Mutating an antibody Fv against the molybdopterin synthase sulfur carrier subunit

The target is the molybdopterin synthase sulfur carrier subunit from the FCB group of bacteria: MEKTITVTVRCFSLVSDALGKSAFELDLPHGATAKLVLEKVRERMPAELNALPIRIAVNQEYILGDAELQHQDEVALIPPVSGG

The starting Fv, numbered sequentially along its heavy chain (HC) and light chain (LC), is: VH: QVQLVQSGAEVKKPGASVKVSCKASGYTFTDYLMHWVRQAPGQRLEWMGWIDLEIGFTRYSQKFQDRVTITRDTSTTTAYMELSSLRSEDTAVYYCALQDLAEGSGEKPIWGQGTMVTVSS VL: DIVMTQSPDSLAVSLGERATINCKSSQSLLRRSRRKNYGAWYQQKPGQPPNLLIYWASTRASGVPDRFSGSGSGTDFTLTISSLQAEDVAVYYCHQSHKNTHTFGGGTKVEIK

The two are predicted to dock like this:
């Protein structure tokens, strides 16, 4: 079996509302990146939210670019703060 | 070229609050964090927190998290730092600093000119 | 909280000679997933904001003269000024940005002997 990894995706605010979940697991190929997770989540979101800026944090670290993921990483998708 | 202009010096009494502004001019739409860093006379630099200017997400130093609030107004390209329950040891120069989120660009943070806040009884 | 401990507190160096400043962090600054050490060095002159010299332990920021170099990894970091010039008189701070939080060292005042 080719190596795969499983990550936990945490969703907040508009992202969690759109998906109906605050968290879920995602299976990815070895070498998958944080941006791939965002792509897959956007495929499941309404098209109206395609322009929504979403930041990524991996294991509570705000990502300044992209990052390769490891098995059991926690990937947070952070949308704009309401009121801002 | 982006420039940061901070509000003027403040004199406050203990127990008051202060709100320092930092207006970005020449700002273009890119990914930035705005930091707040202070320096008491003769002391080291102390990081207080940052805000993601686009999405409004914040992170604070553990030392200041109970007393500091960082906000921004996207329509005026202005960030704010409010420090409450002031004490004499909060006397310092307060800087804003703009950091590009693009890793490896080699660009230095852009610093505001600093705002002196004096807390005295 | 990651503590940054600088040495020495002050340093007097003749023009054209080497200045060396050391810094230790209380935790490793290495992010293995990114293979970067999140240590940096700043220069500050009186009445001015800090000026970034070195980031990722050894990468010079734009416009920084090549007489400034950084080295080290993990918990031990060094700033070297290979040939001190008059304009290099300043206070130098090491800095960490591991996990998007920030801490500065106590500073090293560099003077001309």
């Amino acid at each position: 079996m080719e190596k795969t990894i499983t990550v936990t995706v945490r969703c907040f605010s508009l992202v969690s509302d759109a998906l109906g979940k605050s968290a879920f697991e995602l299976d990815l190929p070895h070498g998958a990146t944080a941006k791939l997770v965002l792509e897959k989540v956007r495929e499941r979101m309404p098209a109206e939210l395609n322009a929504l800026p979403i930041r990524i944090a991996v294991n509570q670290e705000y990502i300044l670019g992209d990052a390769e993921l490891q098995h059991q990483d926690e990937v947070a998708l952070i949308p704009p703060v309401s009121g801002g | 070229q982006v420039q940061l202009v901070q509000s003027g010096a403040e004199v406050k009494k203990p127990g008051a609050s202060v709100k320092v502004s930092c207006k970005a001019s020449g700002y273009t739409f890119t990914d930035y964090l705005m930091h707040w860093v202070r320096q008491a006379p003769g002391q080291r630099l102390e990081w207080m927190g940052w805000i993601d200017l686009e999405i409004g997400f914040t992170r604070y130093s553990q030392k200041f998290q109970d007393r500091v609030t960082i906000t921004r107004d996207t329509s005026t390209t202005t960030a704010y730092m409010e420090l409450s329950s002031l004490r004499s040891e909060d006397t310092a120069v307060y800087y804003c600093a703009l950091q590009d989120l693009a890793e490896g660009s080699g660009e230095k943070p852009i610093w505001g000119q600093g705002t002196m806040v004096t807390v005295s009884s | 909280d990651i503590v940054m401990t600088q040495s020495p507190d002050s340093l007097a160096v003749s023009l054209g000679e080497r200045a060396t400043i050391n810094c230790k962090s209380s935790q490793s600054l290495l992010r293995r997933s990114r293979r970067k050490n999140y240590g940096a060095w700043y220069q500050q002159k009186p009445g001015q904001p800090p000026n970034l010299l070195i980031y990722w332990a050894s990468t010079r920021a734009s416009g920084v003269p090549d007489r400034f170099s950084g080295s080290g990894s993990g918990t031990d970091f060094t700033l070297t000024i290979s040939s001190l010039q008059a304009e290099d008189v300043a206070v130098y701070y090491c800095h960490q940005s591991h996990k998007n939080t920030h801490t500065f060292g106590g500073g090293t005042k560099v003077e001309i002997k």

All structures here are computed, so every effect on binding is a prediction rather than a measurement.

The first candidate changes the starting design, our initial reference, by HC I55R/R59H/L101G, and the predicted result is severely impaired binding. In the reference, HC I55 rests against target P53, R55, I78 and P80, HC R59 hydrogen-bonds to the backbone of target Q60, and HC L101 meets target L64. The candidate has no reliable modelled position, but an arginine at HC 55 plausibly suits neither the nonpolar patch nor the positive charge of target R55.

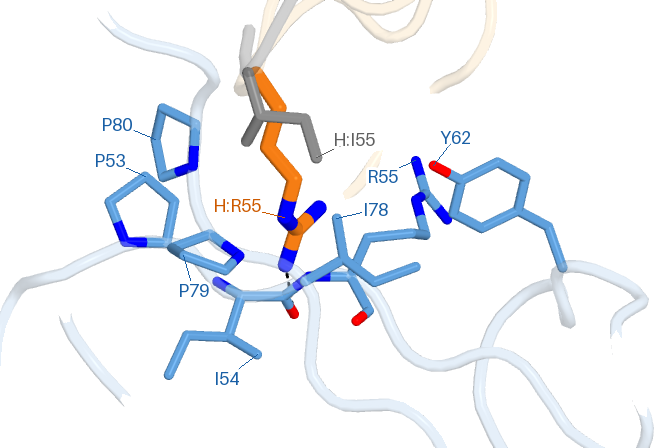
HC I55R is shown near target P53, R55, I78 and P80, with the old side chain gray, the new one orange and target residues blue. The close-ups each come from a single predicted structure, whose polar contacts are dashed; the text goes by what most predictions agree on, which may be fewer bonds.

If HC D52Y/E103D were made, binding would probably be badly compromised. HC D52, in CDR-H2, forms a salt bridge with target R55 and a hydrogen bond with target Y62, while HC E103, in CDR-H3, lies against target L64. The new contacts are uncertain, but a bulky, neutral tyrosine cannot preserve the salt bridge.

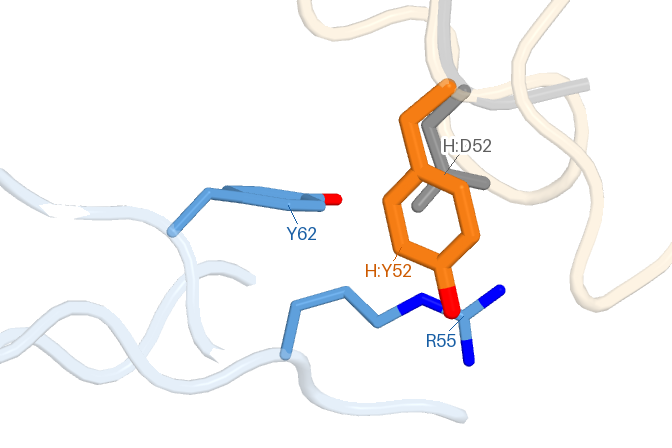
HC D52Y is overlaid on the reference pose beside target R55 and Y62.

When introduced together, HC D52Q and LC N100W greatly impair predicted binding. Glutamine removes the charge facing target R55. In CDR-L3, tryptophan replaces an asparagine that touches target Y62 and hydrogen-bonds to its backbone. Without a dependable model of the complex, either mutation could be responsible.

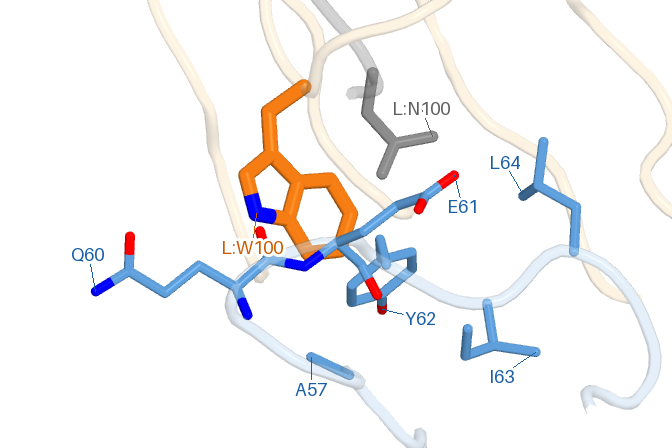
LC N100W is overlaid on the reference pose near target Q60, E61 and Y62.

The HC D52E/R59Q/E103D candidate is likely to bind far less avidly than the reference. Its placement is unresolved. Both acids keep their charge, so their reach toward target R55 and L64 may matter, although glutamine at HC 59 could also forfeit the hydrogen bond to target Q60.

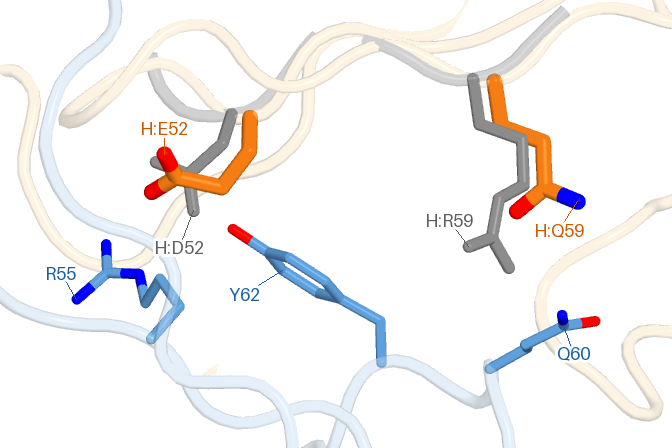
HC D52E/R59Q is overlaid on the reference pose with target R55, Q60 and Y62.

Swapping in HC D31Y and LC R34L is expected to leave a much weaker binder. HC D31, in CDR-H1, forms a salt bridge with target R55, whereas LC R34, in CDR-L1, only grazes target I63, D66 and A67. Tyrosine may be too bulky beside target R55, but no trustworthy structure shows this.

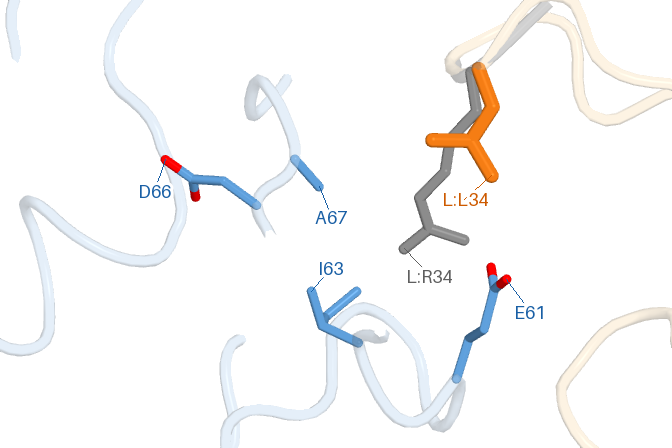
LC R34L is overlaid on the reference pose near target I63, D66 and A67.

The reference is changed by HC D52E/F57W, and a large predicted loss of binding follows. HC F57 lies against target Y62 and I78, and HC D52 touches the same tyrosine. Enlarging both may crowd this part of CDR-H2, though the new arrangement cannot be established.

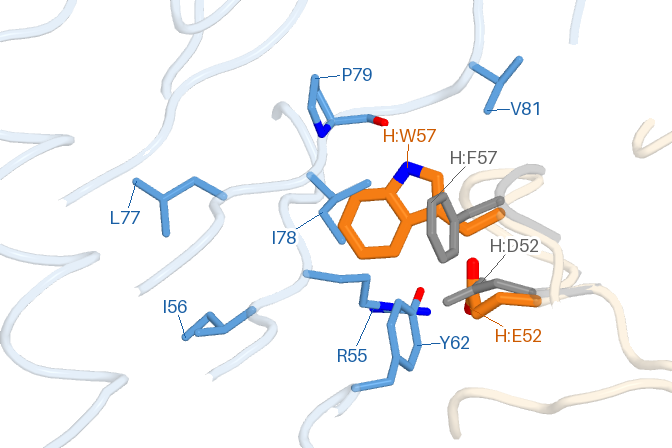
HC D52E/F57W is overlaid on the reference pose with target R55, Y62 and I78.

If HC W50N/I55E/L101M were made, binding would probably suffer greatly. HC W50 ordinarily covers target Y62, HC I55 the patch around target P80, and HC L101 target L64. The candidate cannot be placed with confidence, but polar side chains at HC 50 and 55 would presumably sacrifice hydrophobic packing.

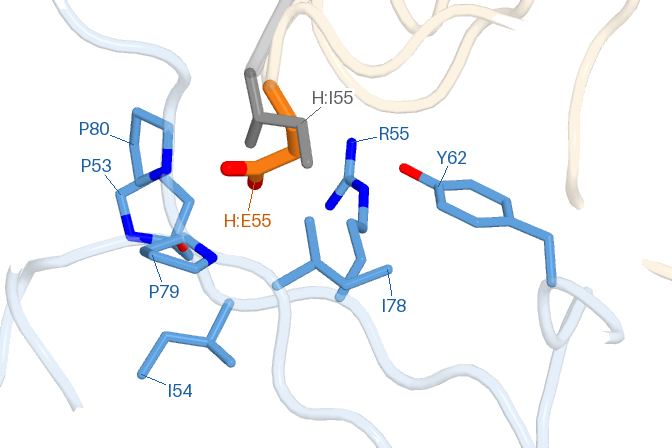
HC I55E is overlaid on the reference pose among target P53, R55, I78 and P80.

Introducing HC I55Q/R59L sharply impairs predicted binding. Glutamine brings a polar amide to the largely nonpolar site of HC I55, and a leucine side chain cannot hydrogen-bond to target Q60. Both explanations are inferred from the reference, because the candidate's own contacts are unclear.

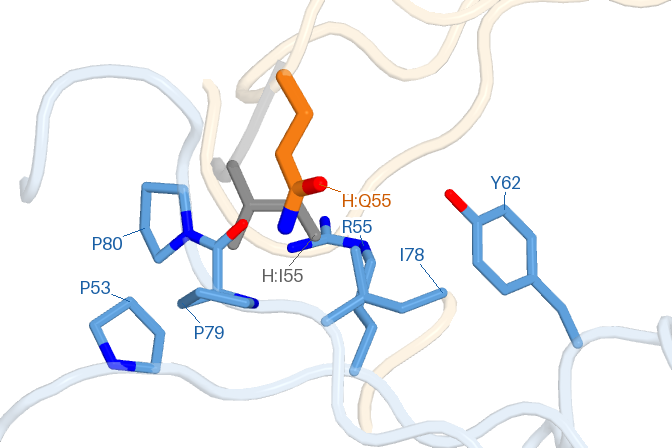
HC I55Q is shown with target P53, R55, I78 and P80.

The HC I55W/R59W candidate is likely to bind much less avidly than the reference. No convincing binding mode emerges. Tryptophan is hydrophobic but may be too large for the site by target P53 and P80, and the loss of HC R59 beside target Q60 again clouds the interpretation.

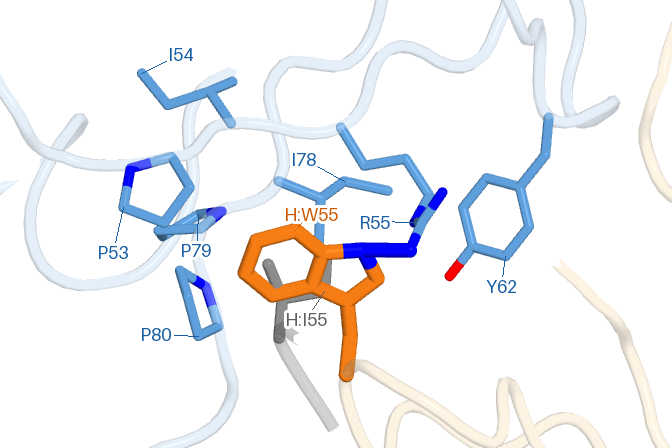
HC I55W is shown with target P53, R55, I78 and P80.

Swapping in HC W50H/E103N and LC R34N is predicted to leave a far weaker binder. Histidine offers target Y62 a smaller ring, and asparagine at HC 103 has less reach toward target L64. Reduced packing is a reasonable guess, since LC R34 makes little contact to begin with, but the new geometry is uncertain.

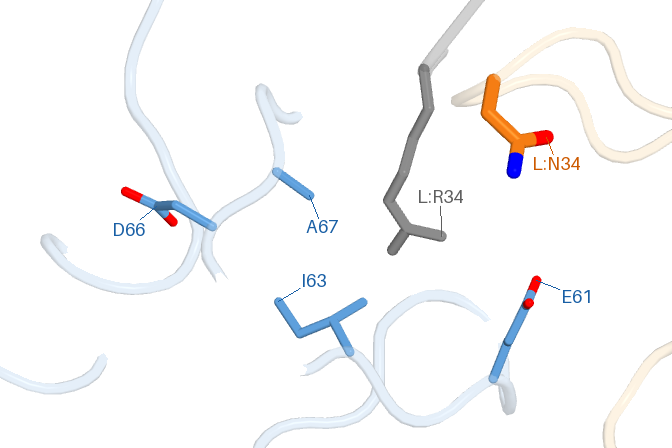
LC R34N is shown near target I63, D66 and A67.

The reference is changed by HC L33D/L101V/E103Y, and computed binding falls steeply. HC L33, in CDR-H1, only brushes target Y62, but aspartate there might bury an unpaired charge. The other mutations reshape the side chains against target L64. The model is too uncertain to separate these effects.

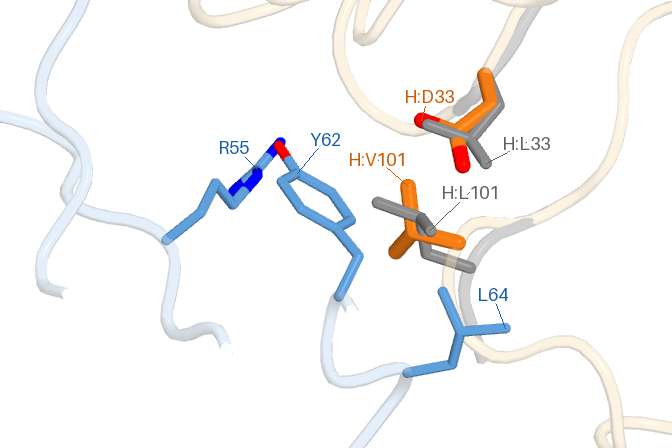
HC L33D/L101V is overlaid on the reference pose with target R55, Y62 and L64.

If HC D31N/E107S and LC S33N were made, binding would probably be improved. HC N31 gives up the salt bridge and only skims target R55, while HC 107 has no lasting contact before or after. LC N33 lightly touches target V58, N59, E61, E68 and D73, where serine has no steady partner. Elsewhere, HC L101 gains packing against target R55 and Y62 and a main-chain hydrogen bond with target G65. The benefit may therefore come from a resettled interface, and no single mutation can be credited. This candidate becomes the reference.

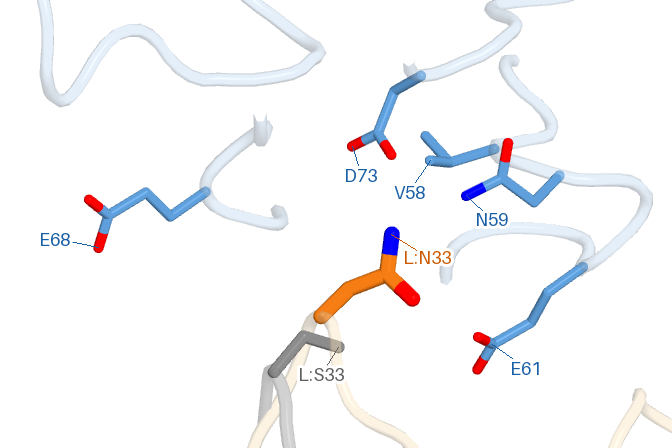
LC S33N is shown with target V58, N59, E61, E68 and D73.

When introduced into this new reference, HC L33V/E54D/R59N severely impairs predicted binding. HC E54 rests on target P53 and forms a salt bridge with target R55, whereas HC L33 and R59 make only glancing contacts here. The shorter aspartate may fall short of its partners, although there is no reliable complex to confirm it.

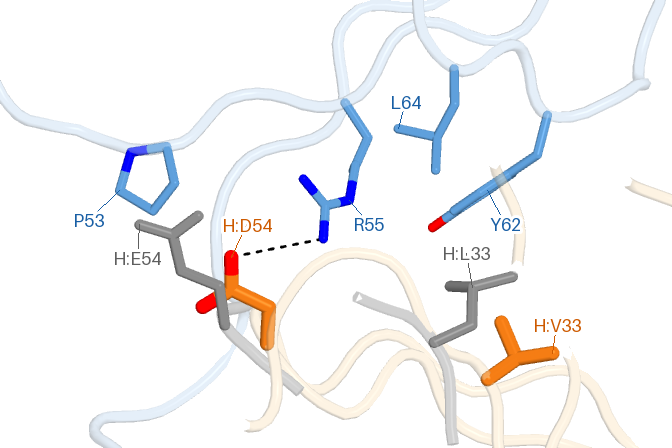
HC L33V/E54D is shown with target P53, R55, Y62 and L64.

The HC N31Y/D52M candidate is likely to bind far less avidly than the reference. Its position on the target is undetermined. Methionine cannot reproduce the aspartate's salt bridge to target R55 and is a poor hydrogen-bond partner for target Y62, while tyrosine at HC 31 may again be too bulky.

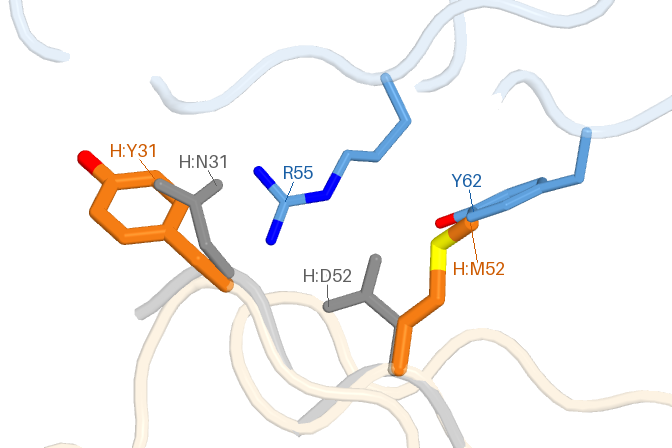
HC N31Y/D52M is overlaid on the reference pose beside target R55 and Y62.

Swapping in HC L101G and LC N100M is expected to leave a stronger binder. HC G101 loses the leucine's packing against target R55, Y62 and L64 and its main-chain bond to target G65, keeping only a faint touch on target L64. LC M100 gives up the hydrogen bond to the target Y62 backbone but lies against both target Q60 and Y62, as suits a long, flexible side chain.

Around them, HC L33 now packs against target L64, HC E54 packs against target R55, and LC N33 hydrogen-bonds to the backbone of target E68. LC R31 loses its salt bridge to target E61, and LC R34 its packing against target A67. The gains apparently outweigh the losses, and both mutations pass into the reference. HC L101G also occurs in the first candidate, which shows why a combined result cannot be assigned to each member.

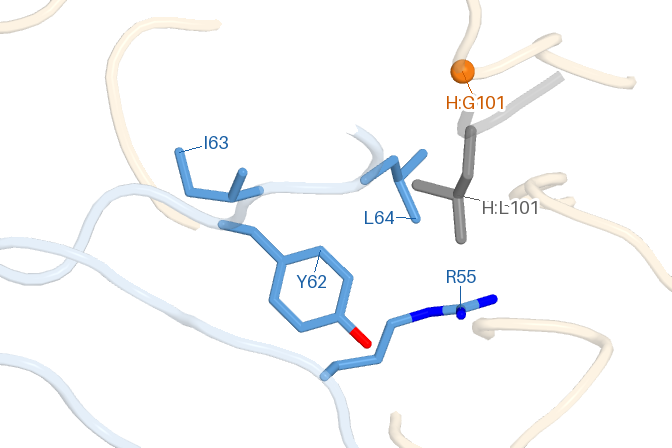
HC L101G is shown near target R55, Y62 and L64.

The reference is changed by HC G104E and LC R34F, and the predicted result is enhanced binding. HC 104 makes no stable contact in either form. LC R34 only skirts target D66 and A67, whereas phenylalanine settles against target I63 and A67, nonpolar side chains that plausibly suit its ring. LC K99 also gains packing against target Q60 and a salt bridge with target E61. The contacts point toward LC R34F, but an indirect effect of HC G104E cannot be excluded. Both are kept.

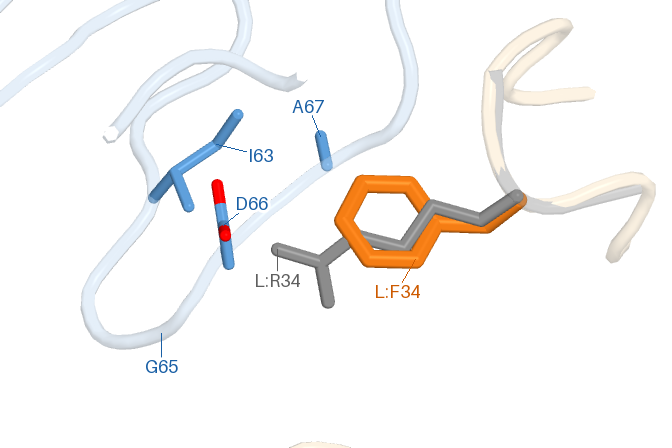
LC R34F is shown with target I63, G65, D66 and A67.

This candidate is the best overall and is predicted to bind far better than the starting design. It carries HC D31N/L101G/G104E/E107S and LC S33N/R34F/N100M: VH: QVQLVQSGAEVKKPGASVKVSCKASGYTFTNYLMHWVRQAPGQRLEWMGWIDLEIGFTRYSQKFQDRVTITRDTSTTTAYMELSSLRSEDTAVYYCALQDGAEESGSKPIWGQGTMVTVSS VL: DIVMTQSPDSLAVSLGERATINCKSSQSLLRRNFRKNYGAWYQQKPGQPPNLLIYWASTRASGVPDRFSGSGSGTDFTLTISSLQAEDVAVYYCHQSHKMTHTFGGGTKVEIK

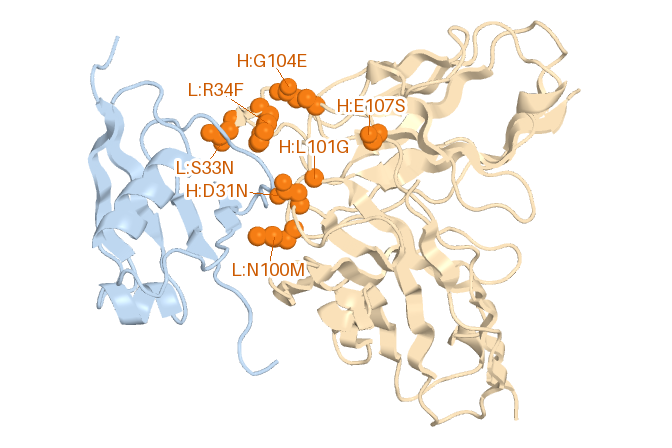
The whole final complex shows the target in pale blue, the binder in pale orange and side chains that differ from the start as orange spheres.

The predictions favor a binder that holds target R55 and Y62 through CDR-H2. The acids HC D52 and E54 pair with target R55, the aromatic HC W50 and F57 lie against target Y62, and the aliphatic HC I55 sits by target P53 and P80 while its backbone bonds to target V81. Nearby, HC L33 supplies nonpolar contact with target L64.

On the light chain, they favor hydrophobic side chains at LC 34, against target I63 and A67, and at LC 100, against target Q60 and Y62, the latter alongside glycine at HC 101. Polar residues complete the modelled interface: LC R31 and K99 meet target E61, LC R32 engages target Q70 and D73, and LC N33 hydrogen-bonds to target E68 and D73.

They disfavor neutralizing or lengthening HC D52, shortening HC E54, shrinking HC W50, enlarging HC F57, and placing charged, polar or very large residues at HC 55. Candidates that replace HC L33, R59 or E103, or put tyrosine at HC 31, also fare poorly. Because every mutation comes with others, these cautions apply most firmly to the combinations tried.